# Shaping an antibody Fv against a sugar metabolism regulator

The binder covers a mostly helical surface on a sugar metabolism transcriptional regulator from Pseudomonadota. Hydrophobic side chains from the N-terminus and a later helix form one part of the site, and a short loop carrying an aspartate forms another. All structures and effects described here come from modelling, and none has been tested at the bench.

Target sequence: MILSELTGYLAEHGRVALKDLSYRFDASPDALRGMLATLERKGRIRRVEGGAACAATCSKCDPDAMETYEWLGQARPDADPSP

Starting Fv: VH: QVQLVQSGAEVKKPGSSVKVSCKASGYNVADDYMHWVRQAPGQGLEWIGYILLFIRFREYNQKFKDKATITADESTNTAYMELSSLRSEDTAVYYCARFRGYESYWGQGTLVTVSS VL: DIQMTQSPSTLSASVGDRVTITCSASSSVYRLHWYQQKPGKAPKLLIYTASNLASGVPARFSGSGSGTEFTLTISSLQPDDFATYYCHQRDGTSSTFGQGTKVEVK

Predicted structure:
Amino acid sequence: MILSELTGYLAEHGRVALKDLSYRFDASPDALRGMLATLERKGRIRRVEGGAACAATCSKCDPDAMETYEWLGQARPDADPSP
Amino acid sequence: QVQLVQSGAEVKKPGSSVKVSCKASGYNVADDYMHWVRQAPGQGLEWIGYILLFIRFREYNQKFKDKATITADESTNTAYMELSSLRSEDTAVYYCARFRGYESYWGQGTLVTVSS
Amino acid sequence: DIQMTQSPSTLSASVGDRVTITCSASSSVYRLHWYQQKPGKAPKLLIYTASNLASGVPARFSGSGSGTEFTLTISSLQPDDFATYYCHQRDGTSSTFGQGTKVEVK
């Protein structure tokens, strides 16, 4: 299942740029955003504003390289409404 | 292991439609890409589009946006591609394929012949 | 929409020859893959992401290049290598193949 592979990669690396995920999973940014939105709704990850790259990454990379997601490491309440 | 088995060859008249099936085994068709690619006789490969059913996402080559419809049925683990308004230029072998950067799996191909 | 152009369209070679096939993109491409296809068979992945050898592919195959220019090289052509080769990009919302390069017996 591609979603479980994506989840495992994020859990292993902690914080990953969208462009790196696109390269790793051979997936368009839009397809990945769909998958990442599912994980974000479940509280497994969050999108990080201001995508500062690691020291090895060009700070002037394209916007997709700057879009970054962080693994939250522990269970987060489901985003579904609670009564 | 991943296997993709396609429906048999079809002979169609111009203006009709055809629906090609691709039964997957070794993975759930809803959980990964299913691409469609065609190859006219003696010609190169031409990407048609894909479905990723899990997120209800489809992308099409602009050339085929009004020609092809890609669907999948998780209960039968089968993907489909329907071609409408067939012309003789649509005569080709049609492949389903699951490919990612480091790996690819292809169906055996389905010949669709469009002749009057 | 990214256009892929291969050169040459057809190449005549002998066993043992070094074969070079090029692929040009109309704009910059990262996810560039190479496929081999024999008559009546589905394509087979050779090289992924410009330069990475796919599992089970002989070391005589190599890929290089970046941006808009890419090269597939067969260092010493073997009888099994007479086939048609395609480059393939997946960087945009559309995916495109090059038109193919047929490698024939000289």

Residues are numbered sequentially along each chain, without an antibody numbering scheme. At the outset, VH lies against target M1, I2, L3, E5, A27 and the helix from D30 to M35, while VL meets target S22, Y23, D26 and A27. Each design is made from, and compared with, the best so far: the incumbent.

## 1. VL R90Q

With VL R90Q, predicted affinity decreases. In CDR-L3, the arginine lies against target D26, forming a salt bridge with its side chain and a hydrogen bond to its backbone. Glutamine is shorter and neutral, so it cannot supply the charge pairing, which probably accounts for the loss. The variant's own binding mode is uncertain, and R90 stays.

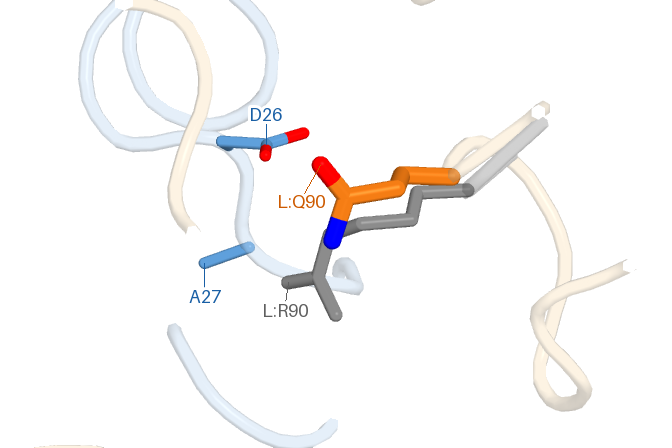
VL R90Q overlaid on the earlier design's pose near target D26 and A27, with the old side chain gray, the new one orange and target residues blue. Here and below, any dashes link polar atoms that lie close in one sampled model; some don't hold up in repeat predictions, and the text doesn't count them.

## 2. VH D32S

The modelled interface deteriorates with VH D32S. This CDR-H1 aspartate sits close to target E5, so removing its charge might have relieved a repulsion. The serine variant cannot be placed reliably, however, and the contacts do not explain why aspartate does better. It is retained.

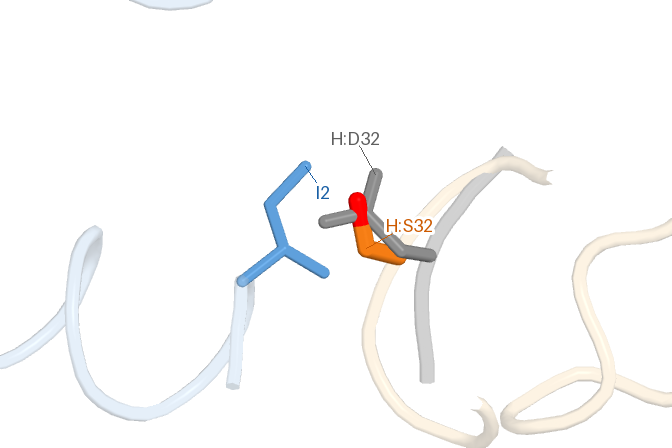
VH D32S beside target I2.

## 3. VH F57Q

VH F57Q lowers predicted affinity. The CDR-H2 phenylalanine rests on target D30 and A31, near the start of a helix. A flexible glutamine may cover that surface less well than a flat ring, though the model offers no dependable pose to confirm it. The incumbent stands.

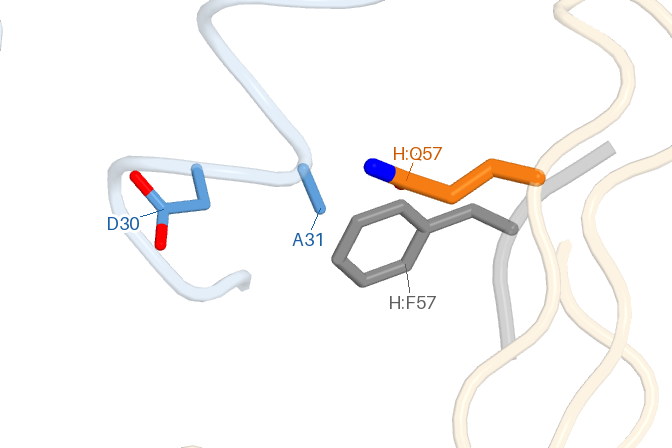
VH F57Q with target D30 and A31.

## 4. VL Y30V

After VL Y30V, predicted affinity is essentially unchanged. The CDR-L1 tyrosine leans against target Y23, while the valine variant has no well-defined pose. The tie suggests that this aromatic contact contributes little, but the change is not adopted.

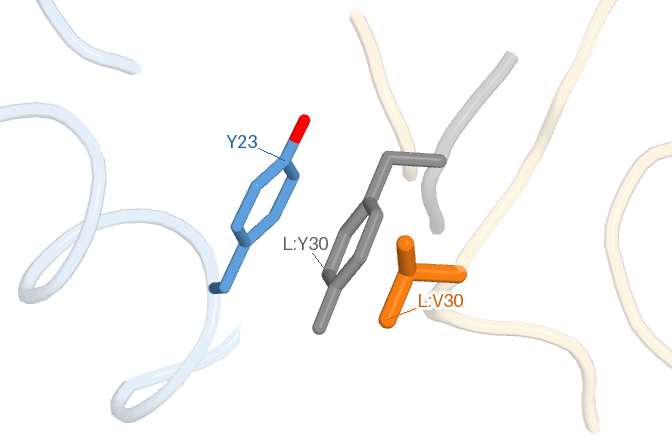
VL Y30V next to target Y23.

## 5. VH D31N + F57I

Combining VH D31N + F57I makes the modelled interface deteriorate. VH D31 touches target M1 and forms a backbone-to-backbone hydrogen bond with target I2, which asparagine could in principle preserve. Isoleucine replaces the ring over target D30 and A31 with a branched side chain. The resulting pose is uncertain and neither change is isolated, so the loss cannot be assigned. Both are dropped.

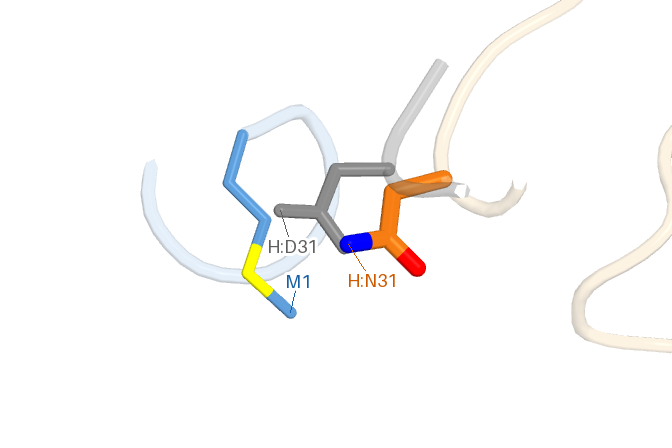
VH D31N, one of the two changes, beside target M1.

## 6. VL R31Y

Predicted affinity falls with VL R31Y. This CDR-L1 arginine lies along target D26 and hydrogen-bonds to target S22 and the backbone of A27. A rigid, neutral ring plausibly suits this acidic, polar patch less well than a flexible cation, although the variant's placement is unresolved. Tyrosine is not kept.

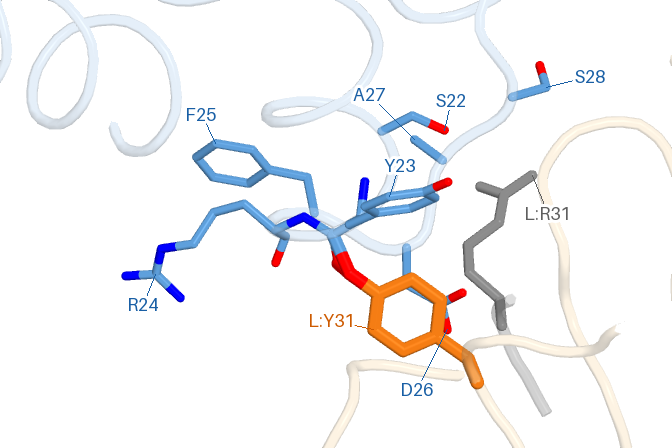
VL R31Y facing target residues S22 through S28.

## 7. VH Y33L + VL R31K

With VH Y33L + VL R31K, the modelled interface improves. In CDR-H1, leucine keeps the tyrosine's contact with target A27 but gives up the one with I2. The VL lysine trades the arginine's contacts for a salt bridge with target D26 and hydrogen bonds to the backbone of S22 and F25.

A compact ammonium group seems well suited to sitting among backbone carbonyls and a carboxylate. Because the changes arrive together, though, neither can take the credit alone. Both enter the new incumbent.

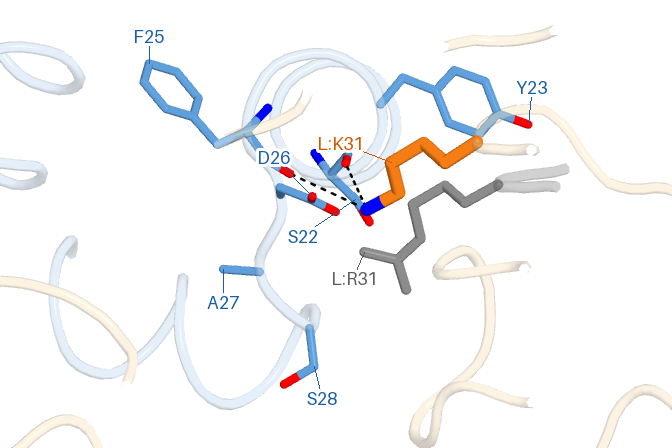
VL R31K, one of the two changes, among target S22, Y23, F25, D26, A27 and S28.

## 8. VL Y30T

VL Y30T decreases predicted affinity. Threonine still touches target Y23, as the tyrosine did, and neighbouring VL K31 now reaches that ring too. These contacts give no clear reason for the decline, especially as similarly shaped valine was tolerated in the starting background. The incumbent is unchanged.

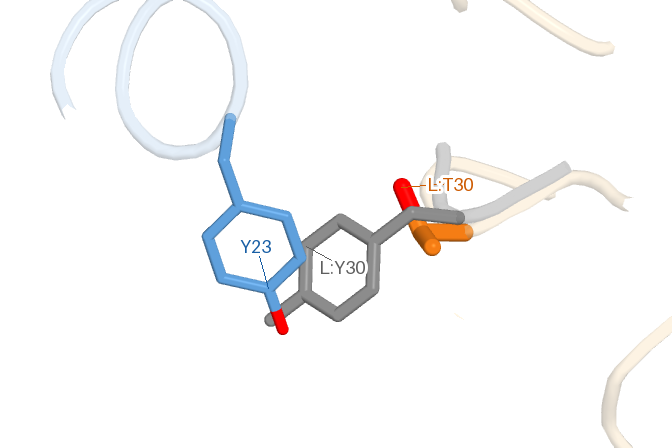
VL Y30T alongside target Y23.

## 9. VH G101A

On making VH G101A, the modelled interface deteriorates. The CDR-H3 glycine hydrogen-bonds through its backbone to target D26, whereas alanine holds no persistent contact with the target. The added methyl may shift the loop enough to break that bond in this background. Glycine remains.

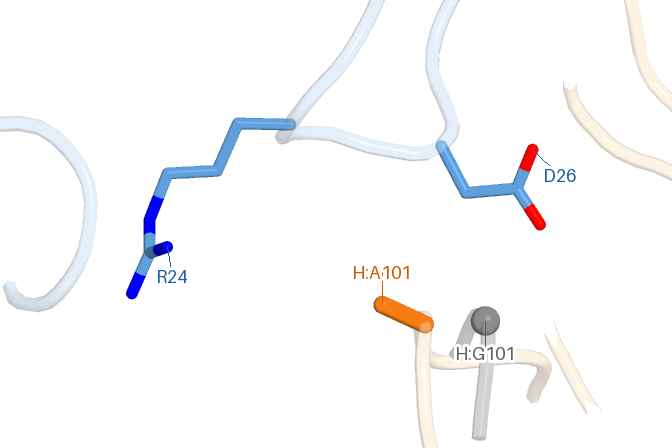
VH G101A near target R24 and D26.

## 10. VH F57H

Predicted affinity increases with VH F57H. Histidine preserves the phenylalanine's packing on target D30 and A31 and adds a hydrogen bond to S28. Glutamine was polar too, yet did worse than phenylalanine, so the advantage probably lies in combining a flat ring with a well-placed polar atom. This design becomes the incumbent.

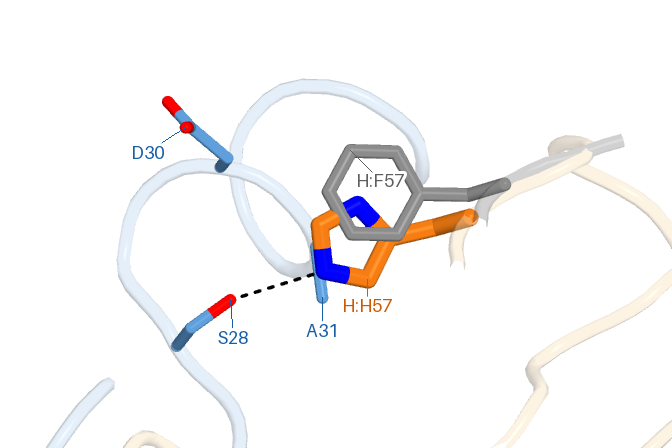
VH F57H with target S28, D30 and A31.

## 11. VL Y30G

VL Y30G improves the modelled interface. Glycine only grazes target Y23, and VL K31 now lies against that ring. The same lysine contact appeared with threonine, which fared worse, so it cannot by itself explain the gain. Extra backbone freedom in CDR-L1 may help, but that is conjecture. The glycine is carried forward.

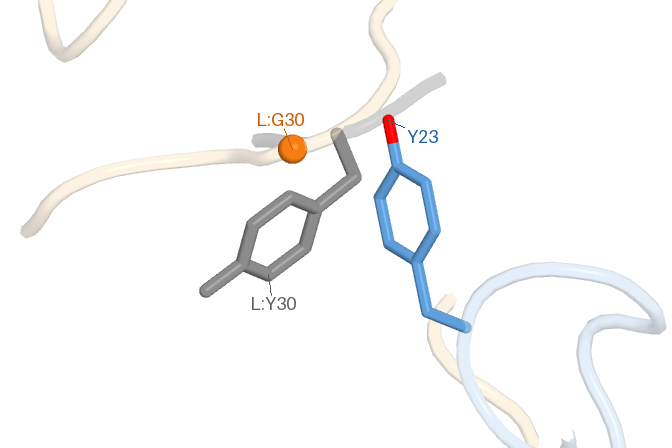
VL Y30G opposite target Y23.

## 12. VL T93Y

For VL T93Y, predicted affinity decreases. The CDR-L3 threonine sits against target S28, and tyrosine contacts P29 instead. Aromatic rings often stack well on proline, but here that apparently does not make up for the lost fit at S28. Threonine stays.

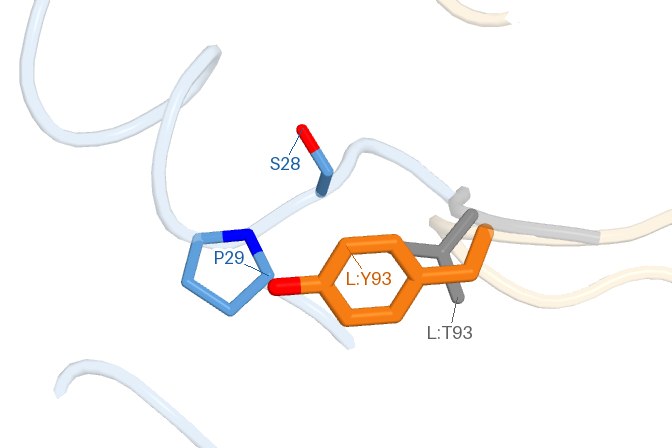
VL T93Y by target S28 and P29.

## 13. VH D32P

The modelled interface deteriorates sharply with VH D32P. In the incumbent, the aspartate only brushes target M1 and I2, and the proline variant yields no trustworthy pose. Proline could distort CDR-H1 beside the backbone bond made by VH D31. Since serine also did worse, aspartate may help shape the loop, and it is kept.

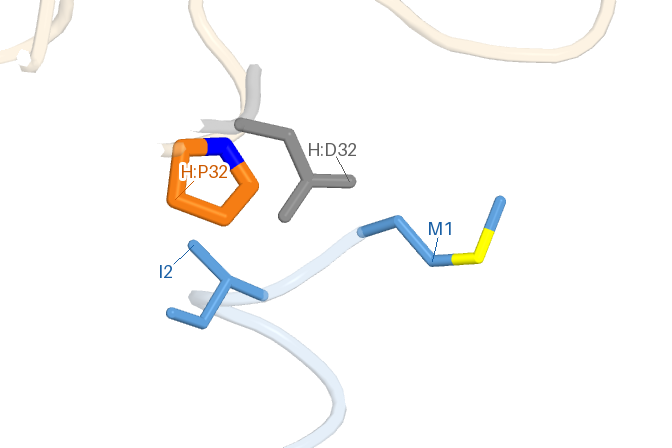
VH D32P near target M1 and I2.

## 14. VL G92Q

VL G92Q brings a large decrease in predicted affinity. Glutamine retains the glycine's backbone-to-backbone hydrogen bond with target S28 and adds contact with P29, but neighbouring VL T93 loses its contact with S28. A side chain here may strain or displace CDR-L3, although the contacts alone hardly explain so large a drop. The change is discarded.

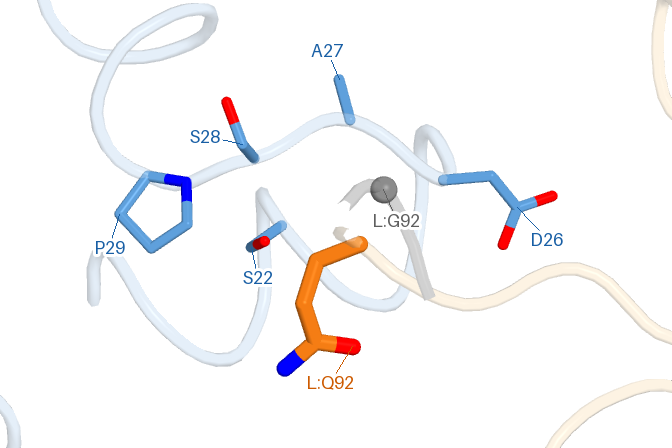
VL G92Q with target S22, D26, A27, S28 and P29.

## 15. VH G101R

With VH G101R, the modelled interface holds about level. In this incumbent the glycine no longer has a lasting target contact, so there may be less to lose than when alanine was tried. Arginine brings its positive charge near target R24, an unfavorable pairing in principle, with no evident net cost. The incumbent stands.

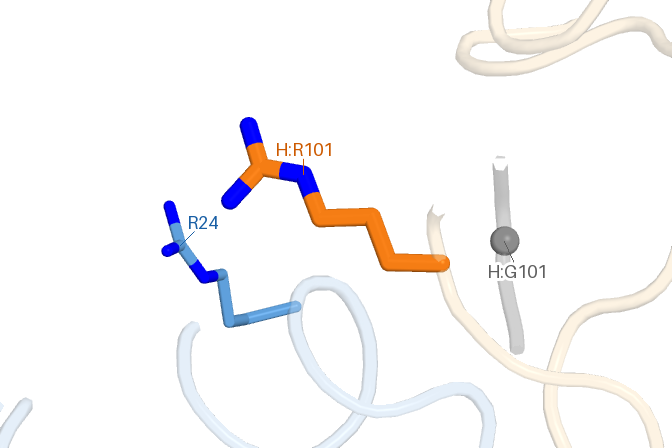
VH G101R close to target R24.

## The resulting complex

The best design overall is design 11, carrying VH Y33L + F57H and VL Y30G + R31K. Its predicted affinity is far higher than that of the starting Fv, and its interface is modelled with confidence.

Final Fv: VH: QVQLVQSGAEVKKPGSSVKVSCKASGYNVADDLMHWVRQAPGQGLEWIGYILLFIRHREYNQKFKDKATITADESTNTAYMELSSLRSEDTAVYYCARFRGYESYWGQGTLVTVSS VL: DIQMTQSPSTLSASVGDRVTITCSASSSVGKLHWYQQKPGKAPKLLIYTASNLASGVPARFSGSGSGTEFTLTISSLQPDDFATYYCHQRDGTSSTFGQGTKVEVK

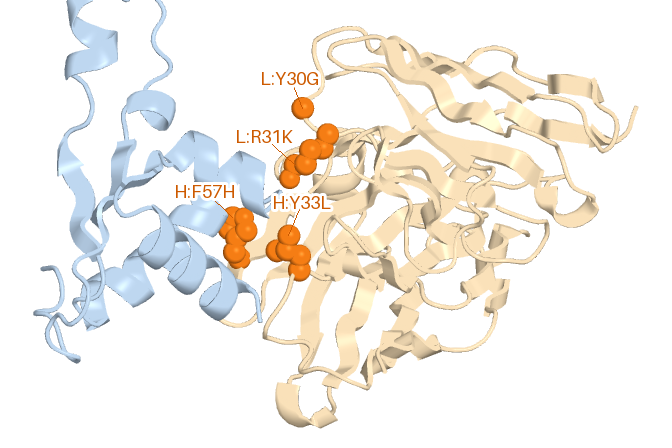
The whole final complex, with the target pale blue, the binder pale orange and side chains that differ from the start as orange spheres.

## What this target wants

The predictions favor positive charge around target D26, supplied by VL R90 and K31. In the final model, the lysine also touches target Y23 and hydrogen-bonds to the backbone of Y23 and R24. Target S28 is a second polar focus, engaging VH Y50, H57 and E59 and the backbone of VL G92, with VL T93 alongside. At VH 57, the preferred side chain is a ring that can hydrogen-bond while covering target D30 and A31.

Hydrophobic VH L52, F54 and I55 cover target I2, L3, A31, G34 and M35. Nearby, VH D31 holds the target's N-terminus and VH R100 pairs with E5. None of these was changed on its own, so their value is inferred from contacts.

The models prefer glycine at VL 30 and 92, a small side chain at VL 93 and aspartate at VH 32. They see no gain in replacing VH G101. Above all, they argue against proline at VH 32, glutamine at VL 92, and neutral replacements for the cations facing target D26.